A tyrosine on a helix, with other aromatic side chains and many lysines around it, marked the binding site on the target, the ribonuclease P protein component from Clostridia. The starting design was a helical minibinder of 94 residues. All structures and binding effects here were predicted by computation, and experiments might show otherwise.

Target sequence: MKVPEKIKKNYLFKKVYSKGKYYAESCLVLYVLKNNEDTNKVGYSVSKKIGNSVKRNRVKRLMRENFRKISDKIKPGYLIVFTARPKSSEASYYDIEREMINAVKRARLFKEDVE

Starting binder: SEEEELKETMIDAVRKLEDLSDEQKEEYIRRIRSANMRELAKIQEELRYASGLEDILGGLFEGEEEEEGQFLKEVRSMPLDEQANFLMALAAIL

A model of the two together, with the target as the first chain:
């Protein structure tokens, strides 16, 4: 890789926040922007308002683990960012799971169901 | 028009900024409605500062102040409609 990882993360967040659509839940916000690639790029961010580094890393890990479980069901070709809201500091794994699924549904990011 | 769409986006963002009092929101909305493009750019800068968005941006950069400064510089160079969308996106986190 010739481009530093932080530069890539800033590009992802800058583009998605400035040009994408967002879908807010009570403990997280999903940001989505269609791109011209065949794969998805995913980022996670946690506001410093959530707490110390231990609390922020926990929330980030919960978001990452929950998305990994559904990522193969997501339409390809999107820039995707999940940002934790302050309320997530008290969120359970299941709270994050529920809200992530709701946000992805509202954004119509799930592949069409196989009937 | 593009200018009116920008104003509506900025007004929507102001309404979501919980750090602003109702009086501050009303004043910003009044200023936005009467502003020209140069004035809109100044109002966006004020709103980014007033909204507490620095805490959100700090989370994005993991405490790297130099990269945060460079990122904000890039935001200021964006087209105004993109700057307004950026403000809206961050306000949704609050």
């Amino acid at each position: 890789m010739k481009v530093p990882e932080k530069i890539k993360k800033n590009y992802l967040f800058k583009k998605v926040y400035s040009k994408g659509k967002y879908y807010a839940e009570s403990c997280l916000v999903l940001y989505v922007l269609k791109n011209n690639e065949d794969t998805n790029k995913v980022g996670y961010s946690v506001s410093k308002k959530i707490g110390n580094s231990v609390k922020r890393n926990r929330v980030k890990r919960l978001m990452r683990e929950n998305f990994r479980k559904i990522s193969d069901k997501i339409k390809p070709g999107y820039l995707i960012v999940f940002t934790a809201r302050p309320k997530s500091s008290e969120a359970s794994y299941y709270d994050i799971e529920r809200e992530m699924i709701n946000a992805v549904k509202r954004a119509r990011l799930f592949k069409e169901d196989v009937e | 028009s593009e200018e009116e769409e920008l104003k509506e986006t900025m007004i929507d963002a102001v309404r979501k900024l919980e750090d602003l009092s109702d009086e501050q929101k009303e004043e910003y909305i009044r200023r936005i409605r009467s502003a020209n493009m140069r004035e809109l750019a100044k109002i966006q800068e004020e709103l980014r500062y007033a909204s507490g968005l620095e805490d959100i941006l700090g989370g994005l950069f993991e405490g790297e102040e130099e990269e945060e400064g460079q990122f904000l510089k890039e935001v200021r160079s964006m087209p105004l409609d993109e700057q307004a969308n950026f403000l809206m996106a961050l306000a949704a986190i609050l």

That tyrosine, target Y17, was covered by binder L60, F86, A89 and L90. The binder's helix 6 also reached Y22 and Y31 on the target's strands, while binder E62, E64 and E74 paired with target lysines. Each mutant was made from, and compared with, the baseline, meaning the best design up to that point.

## M88K

M88K was predicted to underperform the baseline and was dropped. In binder helix 6, M88 had rested against target Y22, and the mutant could not be placed reliably on the target. Methionine suits an aromatic face, so a charged tip was probably a poorer partner, especially on such a basic target.

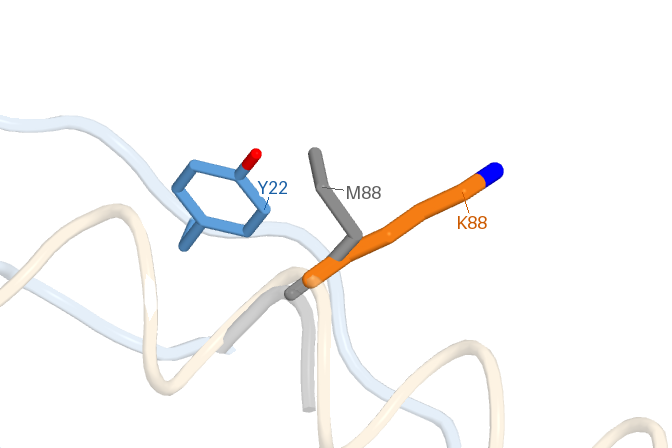
M88K beside target Y22, with the old side chain in gray, the new one in orange and the target in blue. These views use one predicted model apiece and draw its polar contacts as dashes; only those that persist from model to model count as bonds in the text.

## G52N

In the G52N mutant, the binder's predicted hold on the target was far weaker, so glycine stayed. This binder loop residue had only grazed target K49, and no dependable complex emerged with asparagine. So light a contact did not explain the loss; the loop may have needed glycine's small size or backbone freedom.

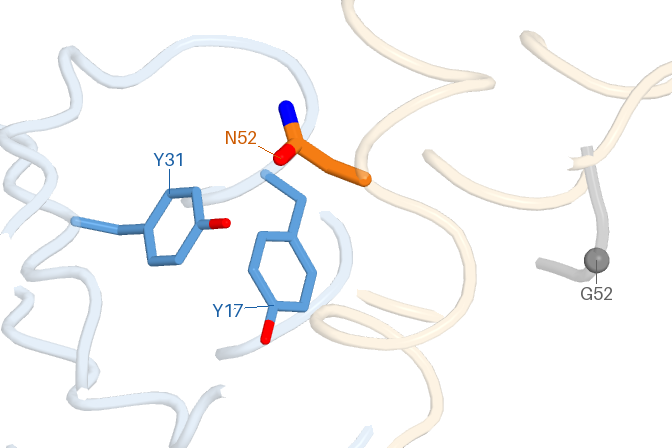
G52N laid onto the baseline's pose, with target Y17 and Y31.

## D55F

With D55F, the modelled bond with the target was weaker than in the baseline, and the edit was discarded. D55, in binder helix 4, had lain against target K49 and shared a backbone-to-backbone hydrogen bond with target K48. The mutant's placement was uncertain, but a bulky, uncharged ring plausibly suited these lysines less than an acid did.

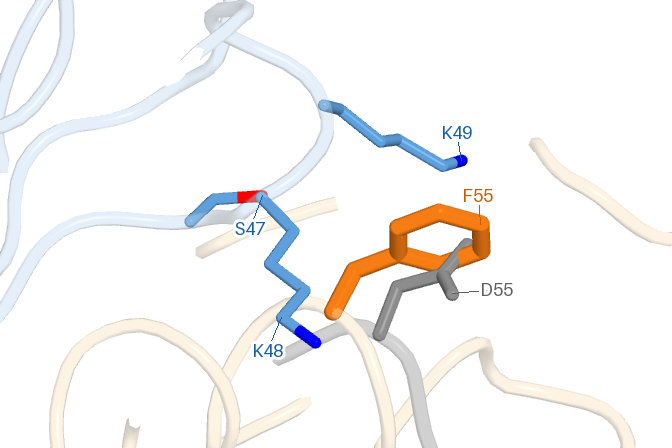
D55F with target S47, K48 and K49.

## K16Y

For predicted binding, K16Y was detrimental, and it was not kept. K16 had reached from binder helix 1 to hydrogen-bond with target Y22. Tyrosine can also donate a hydrogen bond, though its rigid ring may have fitted less readily than a flexible lysine. There was no trustworthy structure to check this against.

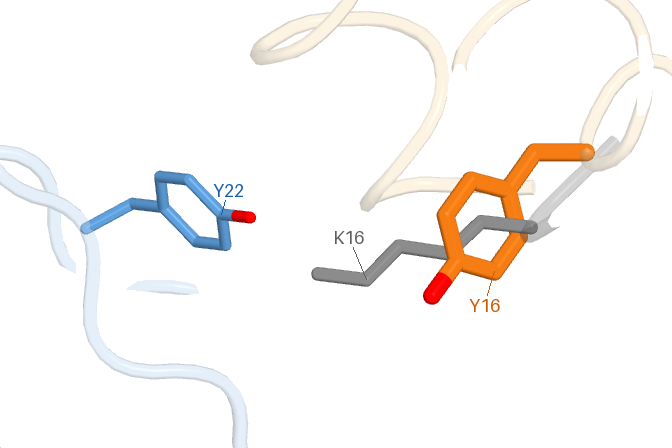
K16Y next to target Y22.

## E82K and A92L

Together, E82K and A92L fell short of the baseline in predicted binding, and neither was retained. In binder helix 6, E82 had brushed target S18 and K19, while A92 had sat against target Y22. The mutant's binding mode was unresolved. Charge repulsion near K19 or crowding at Y22 could have been responsible, but the edits were not tested apart.

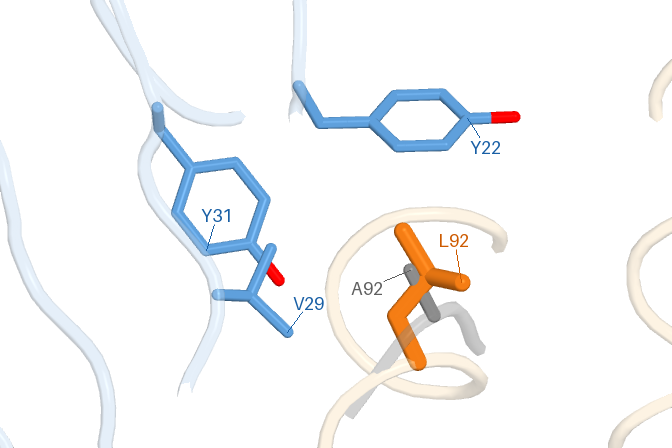
A92L with target Y22, V29 and Y31.

## M78T and A89F

In the mutant carrying M78T and A89F, the computed hold on the target was weaker, and the baseline stood. Binder loop residue M78 had leaned on target K14 and S18. A89, in helix 6, had nestled against target Y17 and Y31, its backbone hydrogen-bonded to the latter. No clear arrangement was found for the mutant. Threonine may have been too short, phenylalanine too large, or both.

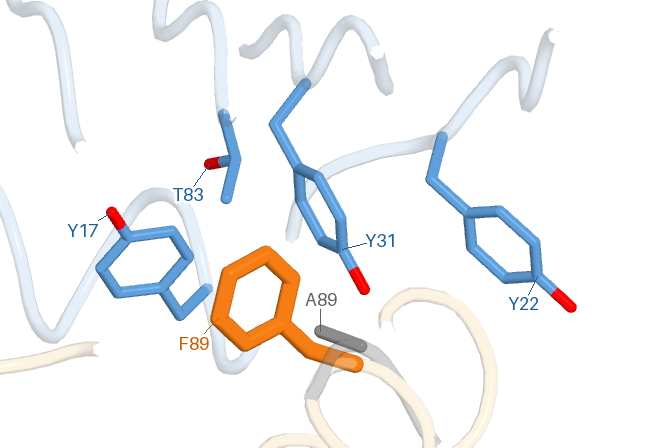
A89F among target Y17, Y22, Y31 and T83.

## G59I

With G59I, the predicted bond with the target was far weaker than in the baseline, so the edit was dropped. G59, in binder helix 4, had made only glancing contact with target V46 and K48, and the mutant had no convincing fit. A branched side chain probably lacked room where this helix approached the target.

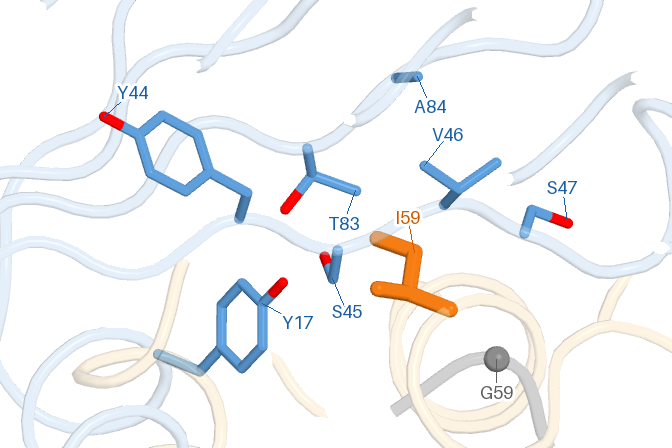
G59I laid onto the baseline's pose, with target residues including Y17, S45, V46 and S47.

## F86D

For binding to the target, F86D was predicted to be strongly detrimental, and phenylalanine stayed. F86, in binder helix 6, had pressed against target Y17. Where the mutant would sit was unclear. Aspartate likely gave up the ring-to-ring contact and put a charge where shedding water would be costly.

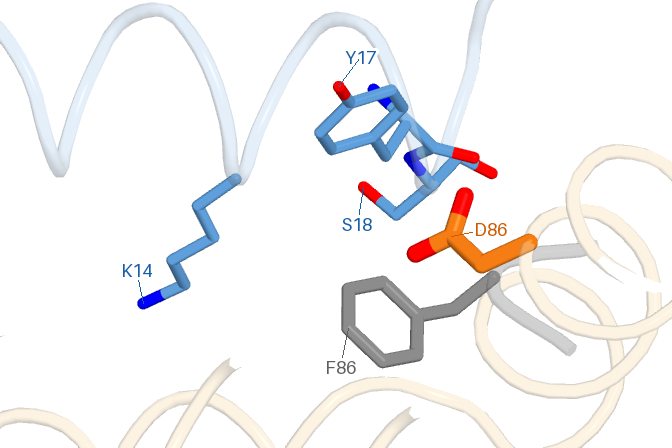
F86D laid onto the baseline's pose, with target K14, Y17 and S18.

## I93F

I93F underperformed the baseline in predicted binding and was set aside. Near the end of binder helix 6, I93 had fitted against target Y31, T83 and R85, with a backbone hydrogen bond to R85. The mutant yielded no reliable complex. Both side chains are hydrophobic, which suggested that size and shape mattered here.

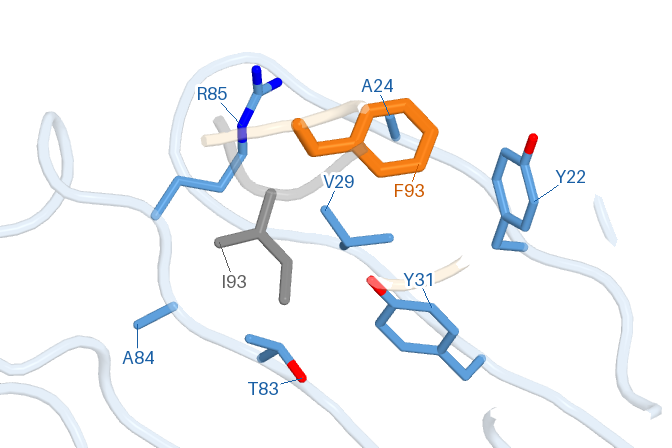
I93F with target residues including Y31, T83 and R85.

## E45K and S51A

In the mutant with E45K and S51A, the binder's predicted hold on the target was stronger, and it became the baseline. Neither position, both in binder helix 3, touched the target steadily before or after. Elsewhere, binder L60 gained packing and a backbone hydrogen bond with target K9 while leaving target Y17. Binder K16 lost its hydrogen bond to target Y22, and binder F61 its contact with target N10.

The effect thus seemed indirect. Alanine favors helices more than serine does, and the charge reversal could have altered interactions within the binder, but neither edit could be credited alone.

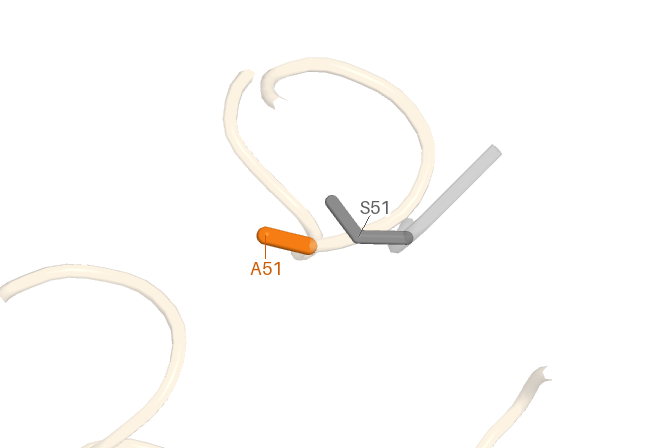
S51A, with no target residue near enough to draw.

## E62W and E82D

With E62W and E82D, the computed bond with the target was far weaker than in the baseline, and both were discarded. By this stage, binder loop residue E62 formed a salt bridge with target R56, and E82 in helix 6 formed one with target K19. The mutant could not be positioned with confidence. Tryptophan removed a charge and aspartate shortened the other's reach, so either pairing may have suffered.

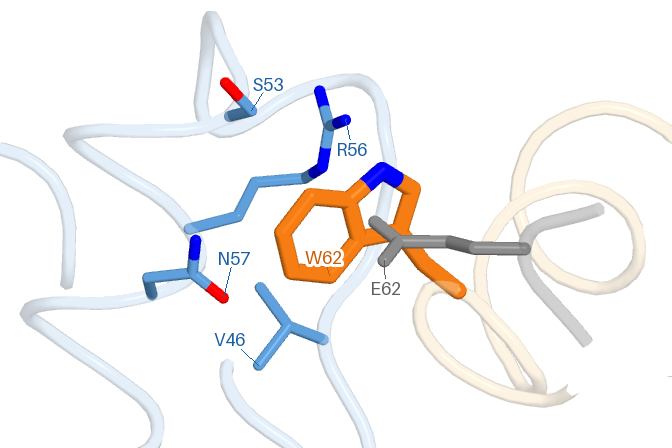
E62W with target V46, S53, R56 and N57.

## L53M

For predicted binding, L53M was beneficial, and it was carried forward. Neither leucine nor methionine at this position in binder helix 4 made lasting contact with the target, so the contacts left the gain unexplained. The more flexible methionine may have settled better within the binder.

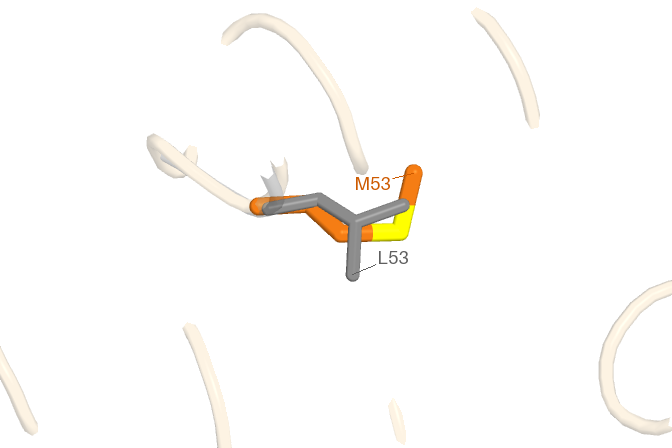
L53M, with no target residue in drawing range.

## A89S

A89S was predicted to outperform the baseline and was adopted. In binder helix 6, serine preserved alanine's packing against target Y17 and Y31 and its backbone hydrogen bond to Y31. It also added a hydrogen bond to the backbone of target Y17. The position appeared to suit a small side chain with a polar tip, consistent with the earlier setback in the pair containing A89F.

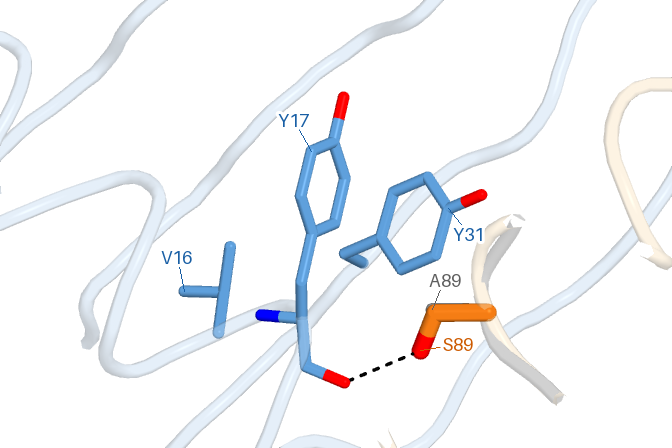
A89S with target V16, Y17 and Y31.

## Q44L

In the Q44L mutant, the modelled hold on the target was stronger, and the edit joined the baseline. This position in binder helix 3 had no persistent target contact with either side chain. Leucine might have steadied the helix or its packing, but the interface offered no explanation.

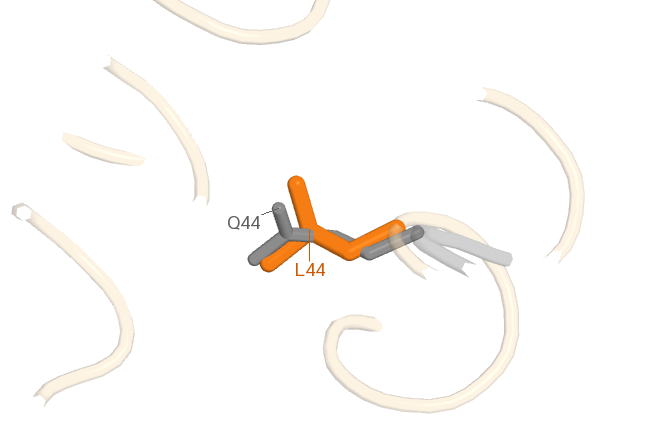
Q44L, with no target residue close enough to show.

## T9I and D19E

With T9I and D19E, the predicted bond with the target was far weaker than in the baseline, and neither was kept. Position 9, in binder helix 1, had no steady target contact in either form. Binder loop residue D19 had made a salt bridge with target K49, which the longer glutamate only skimmed.

Binder D55 also lost its backbone hydrogen bond with target K48, and binder L60 let go of target K9. Contacts from the starting design returned, pairing binder K16, F61 and E62 with target Y22, N10 and K60, respectively. The binder seemed to have shifted to a poorer seating, and either edit could have caused that.

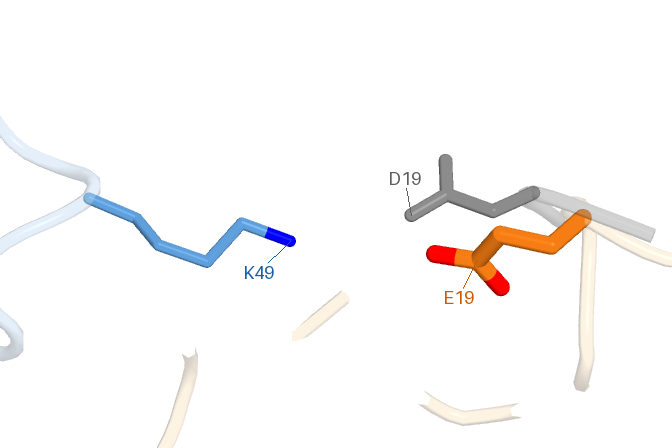
D19E beside target K49.

## E8R

For binding to the target, E8R was predicted to be roughly neutral, and the baseline was unchanged. Neither side chain at this position in binder helix 1 engaged the target consistently, which was probably why a charge reversal was tolerated.

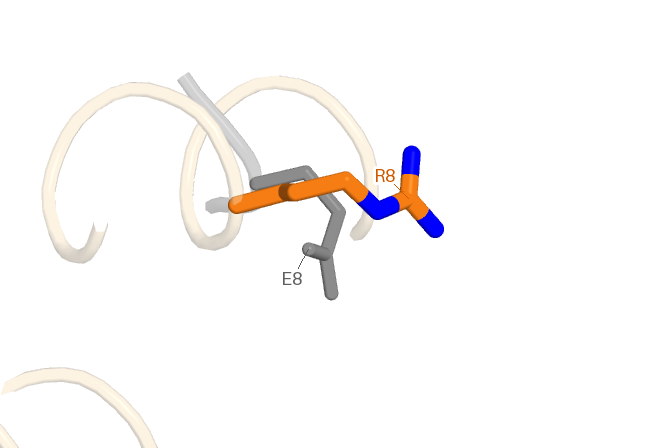
E8R, with no target residue near enough to appear.

## E66I

E66I was predicted to underperform the baseline by a wide margin and was dropped. E66, in binder helix 5, had no regular target partner, whereas isoleucine lodged against target K9, N10 and F13. Binder K16 gained a hydrogen bond to target Y22, and binder F61 met target F13. However, target K9 lost its packing and backbone hydrogen bond with binder L60, along with its salt bridge to binder E64. The new hydrophobic contact apparently displaced more valuable interactions.

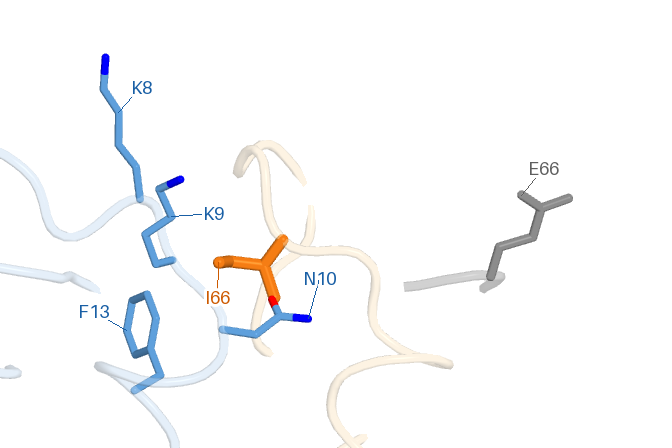
E66I with target K8, K9, N10 and F13, the old binder laid onto the new pose.

## The final design

The best design overall carried Q44L, E45K, S51A, L53M and A89S. It was predicted to bind far better than the starting design, and its interface was modelled with confidence. Of the edited residues, only S89 touched the target steadily.

Final binder: SEEEELKETMIDAVRKLEDLSDEQKEEYIRRIRSANMRELAKILKELRYAAGMEDILGGLFEGEEEEEGQFLKEVRSMPLDEQANFLMSLAAIL

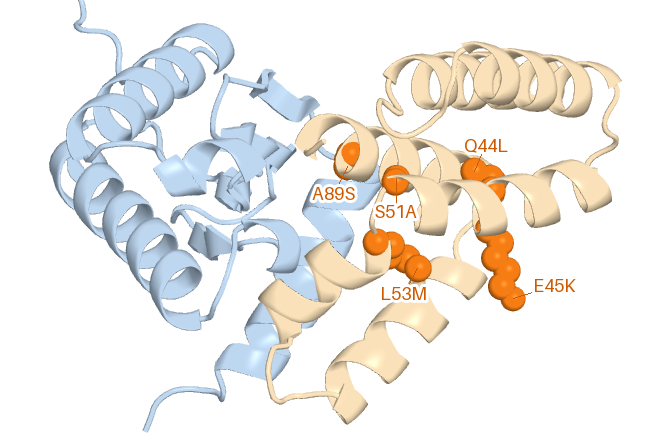
The whole final complex, with the target in pale blue, the binder in pale orange and side chains that differ from the start as orange spheres.

## What the target wanted

The predictions favored a closely fitted binder helix 6 across the target's tyrosines. That meant aromatic F86 on target Y17, a small hydrogen-bonding S89 against Y17 and Y31, compact A92 on Y22 and V29, and aliphatic I93 on Y31 and T83. Binder L60, F71 and M78 extended the hydrophobic contact along the target helix bearing K9, F13 and K14.

Around this patch, the favored design met positive charge with acids. Binder D19, E62, E64, E67, E74 and E82 paired with target K49, R56, K9, K6, K14 and K19, respectively. Backbone hydrogen bonds tied binder D55 to target K48 and binder L60 to target K9, and both mutants seen to lose the latter fared much worse.

The predictions argued against replacing the glycines at binder positions 52 and 59 with larger residues, putting charge at 86 or 88, or placing aromatic rings at 16, 55 or 93. Bulk at 89 and 92 and changes to the acids at 19, 62 and 82 were suspect too, though tested only in paired edits. Added contact did not pay when it came with losses around target K9, whereas edits off the interface in binder helices 3 and 4 improved predicted binding.